# Refining a minibinder against an HD domain-containing protein

The target is an HD domain-containing protein from Eubacteriales, possibly one domain of a longer chain. Its binding site is formed mostly by helices and loops, with a mixture of nonpolar, polar and charged side chains.

Target sequence: MKAIQAMDPEQHTQRKAEFIDLLRGTDRPGMEDLLAWLENDTDFYTAPASTQFHGAFEGGLLNHSLAVYRYLKNFTKALSDVKEDSLVIMGLLHDLCKANFFIKTVRNVKIPGERRWEEQESYAINDQLPMGHGEKSVYLAMKYIPLTNEEALAIRWHMGGFDDAARAYAGGKAQSSAFHDYPVAAALNIADMYVTHILGQ

Starting minibinder, 87 residues: EKEKKKDEEDFDDDELIDYFAIRKNFNFQFKALSRFLKVITKKPDSSGKAEAVKELKEILKYFQRNYGDDNSFGDSSFDDFFFFFDF

Computed backbone of the complex, before any changes:
Amino acid sequence: MKAIQAMDPEQHTQRKAEFIDLLRGTDRPGMEDLLAWLENDTDFYTAPASTQFHGAFEGGLLNHSLAVYRYLKNFTKALSDVKEDSLVIMGLLHDLCKANFFIKTVRNVKIPGERRWEEQESYAINDQLPMGHGEKSVYLAMKYIPLTNEEALAIRWHMGGFDDAARAYAGGKAQSSAFHDYPVAAALNIADMYVTHILGQ
Amino acid sequence: EKEKKKDEEDFDDDELIDYFAIRKNFNFQFKALSRFLKVITKKPDSSGKAEAVKELKEILKYFQRNYGDDNSFGDSSFDDFFFFFDF
């Protein structure tokens, strides 16, 4: 049986500590309650970023969140009106919706070029709070910490063109307006797309 | 639905679905990248700006090379990309 891979334990410890230190550094009211929830009531630090392709390993969600934050910060260096605390919030918390979202499962996968199958551990979606993606991340964050309109809209629309609401009804105009009013929201979408589809994380 | 695919070619079915989803949304994502790059280029010069512009241009070239060849996303979207970017 082919097992799900895990992040190197030393890297995992270091990245978890970095994630926590960055969020504490924002001094946002309620942040300790958010961090306690992540630690005690979720699988956030061990969850994957997706089921199969990008960050599909134990710790992938943590790794993805940090990578998106780093690229978001890099892309917005010329935006003098965006605070570092907001970049931390938007980058590290944009995928809160993936906490308690996956389960481990076993699939029979055909061996290429053969008429045989092997058992392979994989992830499957088990959405216990089906509120969407960006919407759900905003909801979960705001249970514990306040968000500015900029932070909430950036997180809400972080999936860009992959968001079903953006393609249906008046959603495309709503997303375009958010990106126009808050360029950092577009930057978050770009960082997420780059990390996901180019870096595979 | 998706279940039908198992009998045709069993290799990388989920990979093919992800590829088509990406291509379907390429134009929207490219417009977001293009617009943000225009916002950044109008900001005052700085080392931070230069680094961001350089990296964003490389990302744009990568997306164009890997996802931008297919005119099925619409001619106006493809033309808008070339018109608004100087590579």

Nothing here is measured: all structures and binding effects are computational predictions. Each trial makes replacements in the best binder so far, called the template, which is initially the starting design.

## 1. Phe28Trp and Ala52Met

The interaction between the target and the Phe28Trp/Ala52Met variant is predicted to suffer greatly. In the template, Phe28 in helix 1 lies against target Gly160 and Gln175, and Ala52 in helix 2 meets target Phe75. The variant cannot be placed reliably, so its contacts are unknown. Both replacements add bulk, and either may crowd the interface. The template is kept.

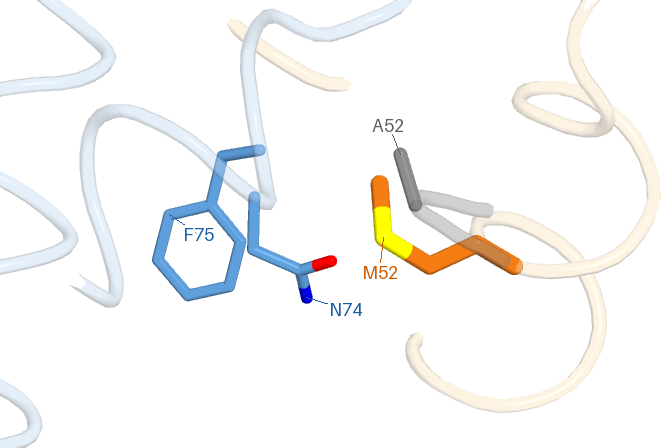
Ala52Met, laid onto the earlier pose near target Asn74 and Phe75, with the old side chain gray, the new one orange and target residues blue. These views use one predicted model apiece and draw its polar contacts as dashes; the text follows the consensus of the predictions, so the two can differ.

## 2. Asp18Ser and Phe28Leu

Carrying Asp18Ser and Phe28Leu, the binder roughly matches the template in predicted binding. Position 18 makes no lasting contact with either side chain. Leu28 trades the ring's partners, target Gly160 and Gln175, for Gly161 and Ala166. As the binder resettles, its Lys24 reaches target Arg167 but its Phe63 leaves target Ile198. These gains and losses may cancel, and neither replacement is adopted.

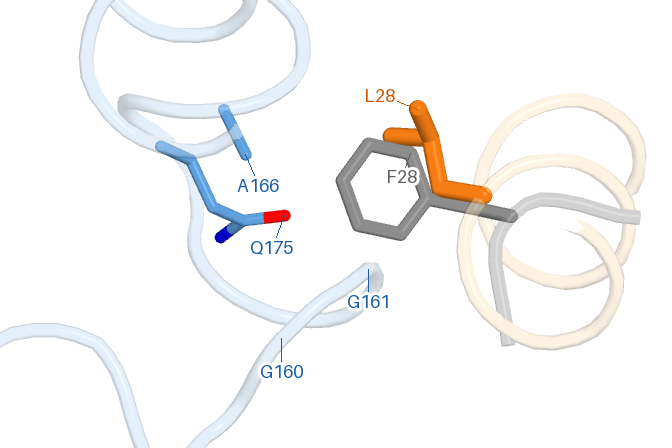
Phe28Leu among target Gly160, Gly161, Ala166 and Gln175.

## 3. Ala32Arg and Glu55Met

After Ala32Arg and Glu55Met, the binder shows a large loss in predicted affinity. Arg32 still meets target Phe179, but puts a long, charged chain where a methyl group sat. Met55 keeps target Tyr71 and Phe75 and adds Tyr194, while giving up glutamate's hydrogen bond to target Asn74. The binder also draws away from target Ala78 and Pro183. Either replacement could be responsible, and both are discarded.

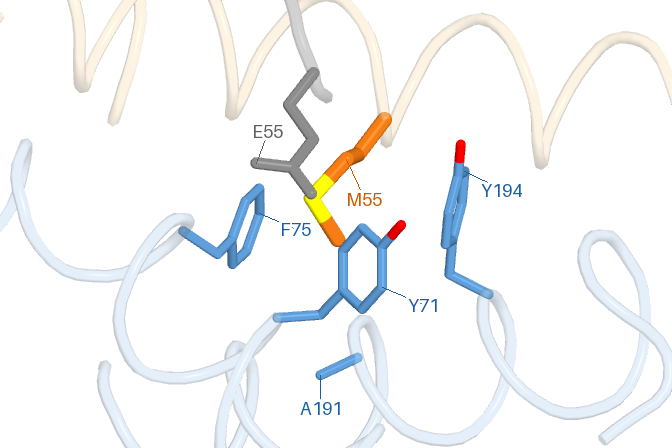
Glu55Met near target Tyr71, Phe75 and Tyr194, with the old binder laid onto the new pose.

## 4. Arg35Asn and Lys43Arg

With Arg35Asn and Lys43Arg in place, modelled binding is weaker than for the template. Position 35 stays out of steady contact. In the loop after helix 1, Arg43 leaves target Ala78 for Leu79 and forms a salt bridge with target Asp81. However, the binder moves and its Glu51 loses a salt bridge to target Lys77. A new charge pair is evidently no guarantee of progress, and the template stands.

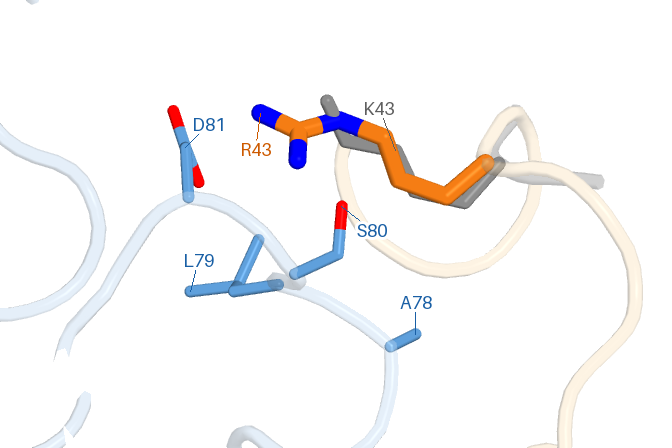
Lys43Arg beside target Ala78, Leu79 and Asp81.

## 5. Val39Ala and Lys49Arg

The modelled interaction suffers badly with Val39Ala and Lys49Arg. The template's Val39 rests on target Pro183, and its Lys49 on target Ala78. Alanine offers less nonpolar surface, while arginine has a broader charged tip than lysine. With no dependable arrangement for the variant, the cause remains open. Both replacements are dropped.

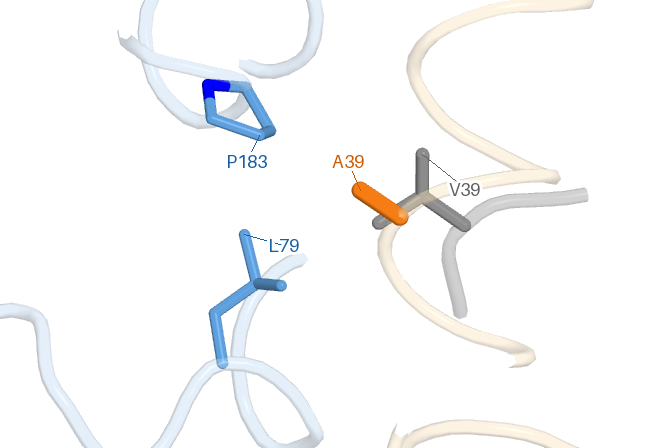
Val39Ala near target Leu79 and Pro183.

## 6. Leu33Thr and Ile59Leu

The binder carrying Leu33Thr and Ile59Leu outperforms the template in predicted binding. The shorter Thr33 only grazes target Ile190, which leucine touched more fully. In helix 2, Ile59 met target Phe75 and Tyr194, whereas Leu59 nestles against Met193, Tyr194 and Ile198. Leucine branches farther from the backbone, which may suit this nonpolar patch.

The binder also repositions, losing contact with target Pro183 but gaining hydrogen bonds from its Gln29 to the target Gly161 backbone and from its Glu58 to target Tyr194. The replacements share the credit, and this variant becomes the template.

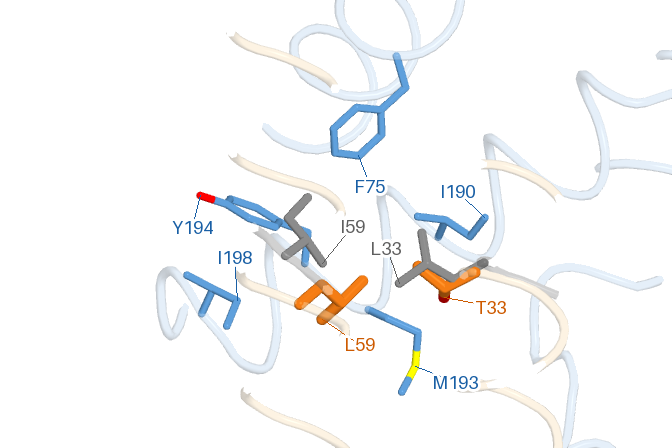
Ile59Leu and Leu33Thr with target Phe75, Ile190, Met193, Tyr194 and Ile198.

## 7. Phe26Tyr and Asp86Asn

After Phe26Tyr and Asp86Asn, predicted affinity is on a par with the template. Tyr26 in helix 1 keeps phenylalanine's contact with target Phe162 but not with His197. Near the binder's C-terminus, Asp86 touches target Ser50 and hydrogen-bonds to Thr51, while Asn86 holds neither. These contacts may contribute little in this template, which is retained.

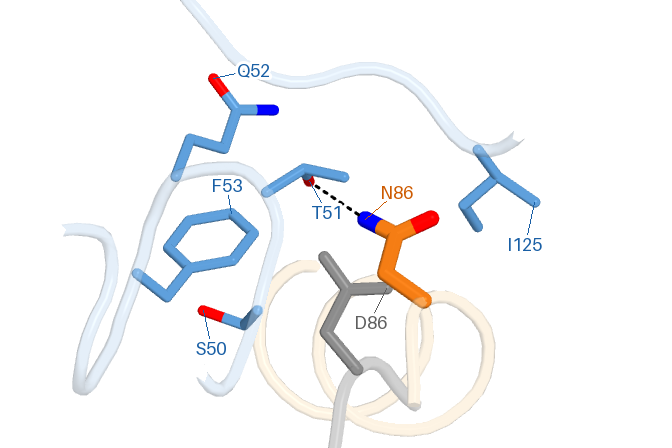
Asp86Asn near target Ser50, Thr51 and Phe53.

## 8. Glu51Lys and Phe63Met

With Glu51Lys and Phe63Met, binding is predicted to weaken. Both lie in helix 2. Lys51 reverses the charge and leans on target Asn74, which glutamate only brushed. Met63 scarcely reaches target Met193, against which the phenylalanine ring sat. The binder shifts, and its Phe26 and Phe28 lose contacts too. Losing the rigid ring may loosen the fit, though the charge reversal could also matter. Neither is kept.

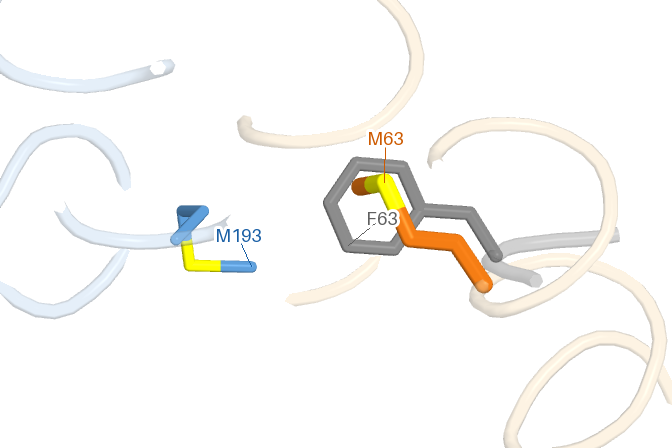
Phe63Met beside target Met193.

## 9. Leu56Phe and Leu59Phe

The interaction with the Leu56Phe/Leu59Phe variant is expected to suffer severely. The template's Leu56 meets target Phe75, and its Leu59 meets target Met193, Tyr194 and Ile198. No trustworthy placement emerges for the variant. Phenylalanine is nonpolar like its neighbors, but two rings a helical turn apart probably need more room than is available. The template is unchanged.

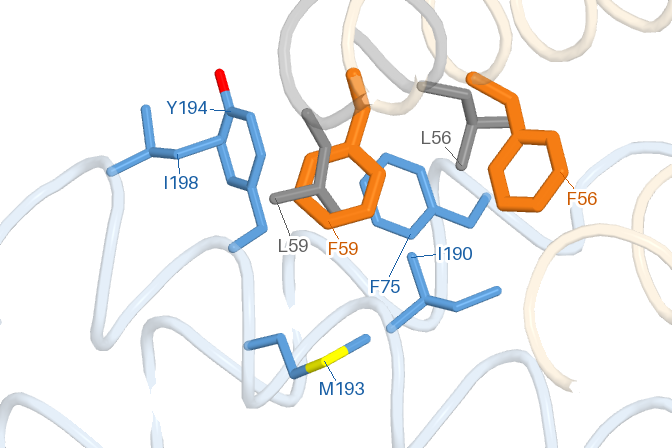
Leu59Phe and Leu56Phe near target Phe75, Ile190, Met193, Tyr194 and Ile198.

## 10. Phe28Leu and Leu56Ile

Carrying Phe28Leu and Leu56Ile, the binder is predicted to outperform the template. Ile56 preserves the contact with target Phe75. Leu28 keeps target Gly161 and exchanges Gly160, Gln175 and Phe179 for Ala166 and Arg167. The binder's Ala21, Lys24 and Asn25 now also gather around that arginine, perhaps because the smaller leucine lets helix 1 settle there.

Phe28Leu brought no net gain in trial 2, so the benefit may depend on Ile56 or on the replacements from trial 6. Both new residues enter the template.

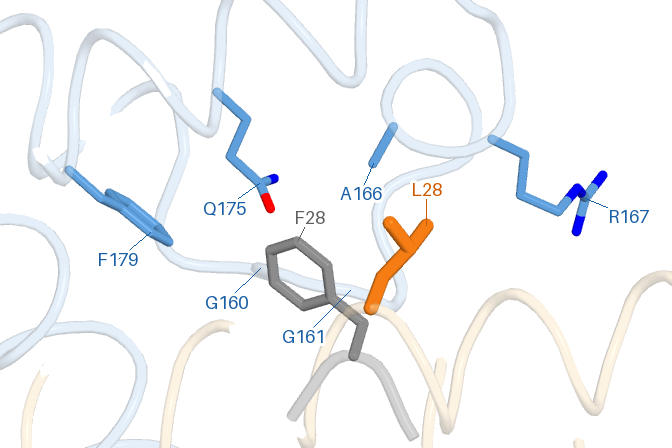
Phe28Leu among target Gly160, Gly161, Ala166, Arg167, Gln175 and Phe179.

## 11. Asp10Ile and Gln29Asn

After Asp10Ile and Gln29Asn, the binder loses predicted affinity. Position 10 has no regular target partner before or after. Gln29 in helix 1 touches target Phe162 and Met193 and hydrogen-bonds to both the Gly161 backbone and Asn189. Asparagine, one methylene shorter, keeps all but the Asn189 bond, suggesting that reach matters. The binder's Ala21 and Leu28 also slip off target Arg167. The variant is set aside.

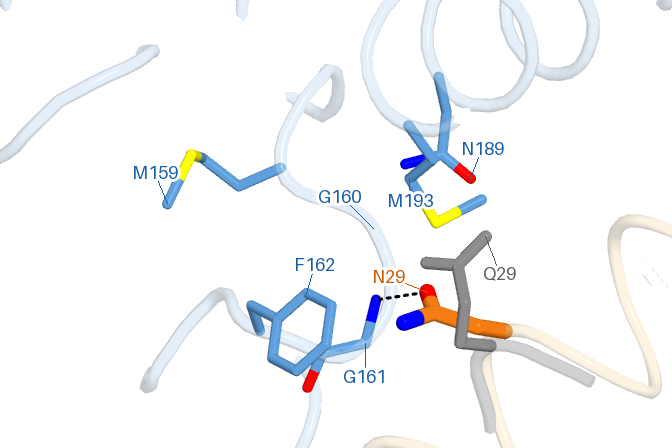
Gln29Asn with target Gly161, Phe162, Asn189 and Met193.

## 12. Lys4Pro and Gln29Asn

With Lys4Pro and Gln29Asn, computed binding is weaker than for the template. Neither residue at position 4 engages the target, although proline could disturb the start of helix 1. Asn29 again misses target Asn189, and the binder's Ala21 again leaves target Arg167. The same result with a different companion points toward the shortened amide as the likely cause. The template keeps Lys4 and Gln29.

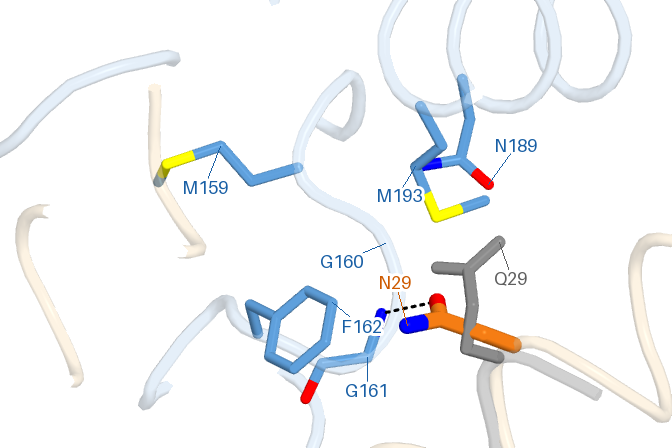
Gln29Asn between target Gly161 and Asn189, with Phe162 and Met193 nearby.

## 13. Asp7Ser and Tyr62Phe

The predicted interaction is essentially unaffected by Asp7Ser and Tyr62Phe. Position 7 makes no sustained contact. In helix 2, Phe62 lies against target His197 and Ile198 just as tyrosine does, so the hydroxyl appears dispensable. A new hydrogen bond from the binder's Lys24 to the target Arg167 backbone brings no clear advantage, and the template stays.

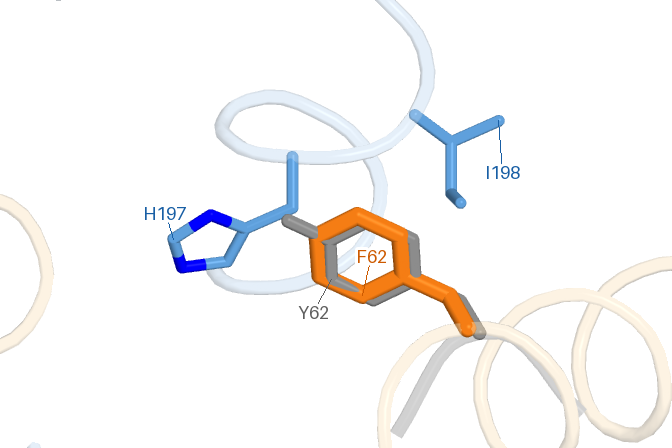
Tyr62Phe against target His197 and Ile198.

## 14. Gln29Asn and Glu55Met

The binder carrying Gln29Asn and Glu55Met falls far below the template in predicted binding. Asn29 loses target Phe162 as well as Asn189, and the binder's Leu28 leaves target Ala166 and Arg167. Met55 adds target Tyr71 to glutamate's partners, Phe75 and Tyr194.

This loss exceeds those of the other Asn29 variants, and Met55 also accompanied a large loss in trial 3. Methionine therefore seems unsuitable, although its own contacts do not show why. Both replacements are rejected.

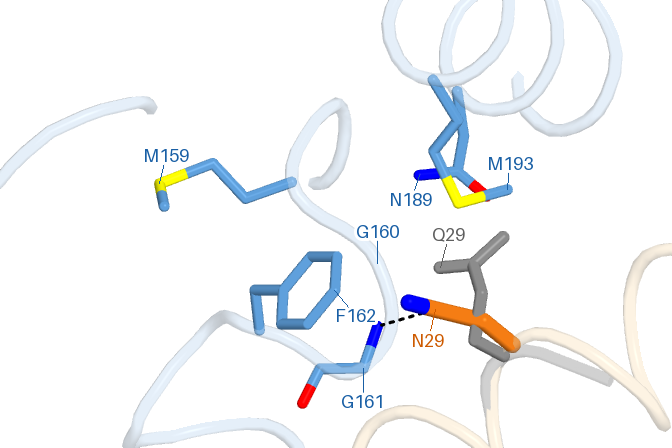
Gln29Asn near target Gly161, Phe162, Asn189 and Met193.

## 15. Glu9Ala and Tyr62Phe

After Glu9Ala and Tyr62Phe, expected affinity remains level with the template. Position 9 has no consistent contact, and Phe62 once more preserves the contacts with target His197 and Ile198. This supports the inference that the ring does the work at position 62. Neither replacement is carried forward.

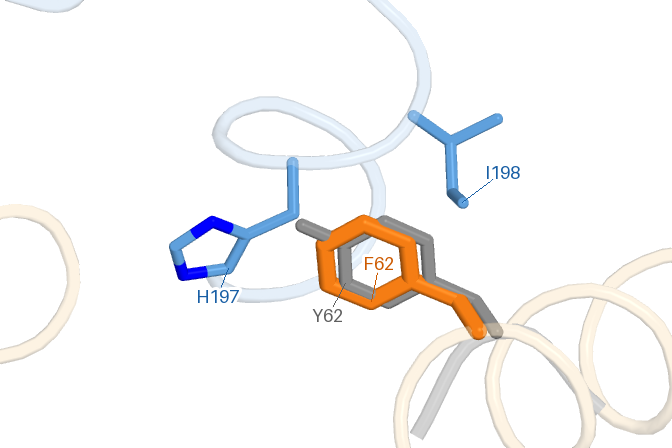
Tyr62Phe alongside target His197 and Ile198.

## 16. Asn25Asp and Ile40Leu

With Asn25Asp and Ile40Leu, modelled binding is weaker. Position 40, late in helix 1, only skims the target around Phe75 in either form. Asn25 touches target Phe162 and hydrogen-bonds to both Arg167 and the Gly161 backbone. Asp25 forms a salt bridge with that arginine but loses the backbone bond. Aspartate lacks asparagine's hydrogen-bond donor and is costlier to bury, which may outweigh the attraction, though Leu40 could contribute. The template is retained.

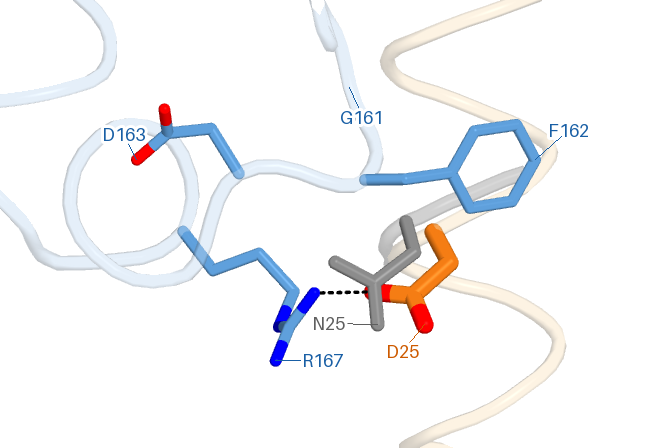
Asn25Asp with target Gly161, Phe162 and Arg167.

## The resulting design

The best design comes from trial 10 and carries Phe28Leu, Leu33Thr, Leu56Ile and Ile59Leu. It is predicted to bind far better than the starting binder, and its interface is modelled with confidence.

Final sequence: EKEKKKDEEDFDDDELIDYFAIRKNFNLQFKATSRFLKVITKKPDSSGKAEAVKEIKELLKYFQRNYGDDNSFGDSSFDDFFFFFDF

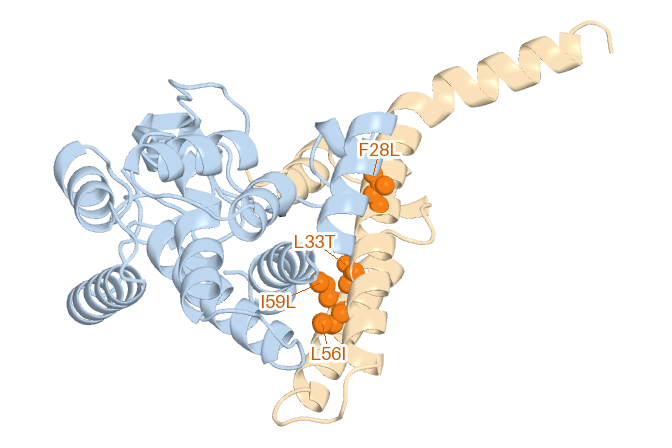
The whole final complex, with the target pale blue, the binder pale orange and the side chains that differ from the start as orange spheres.

## What this target wants from a binder

Along helix 1, the predictions favor neutral amides at binder positions 25 and 29: asparagine to link target Gly161 and Arg167, and glutamine to span Gly161 and Asn189. Leucine at 28 fits beside target Ala166 and Arg167. Compact Ala32 and Thr33 face target Phe179 and Ile190, while Phe36, never varied, covers a nonpolar patch including target Phe75, Ala186 and Ile190.

Along helix 2, they favor small to medium aliphatic side chains: Ala52 and Ile56 against target Phe75, and Leu59 against target Met193, Tyr194 and Ile198. Glutamate is preferred at 55, Glu58 hydrogen-bonds to target Tyr194, and either ring tried serves at 62, beside Phe63. The binder's C-terminal phenylalanines add contacts around target Phe53, Phe162 and His197, though their contribution is untested.

Because replacements came in pairs, individual blame is inferred. The predictions argue most consistently against Asn29 and Met55 in the binder, and more tentatively against added bulk at 28, 32, 52, 56 and 59, or salt bridges gained at the expense of existing polar contacts.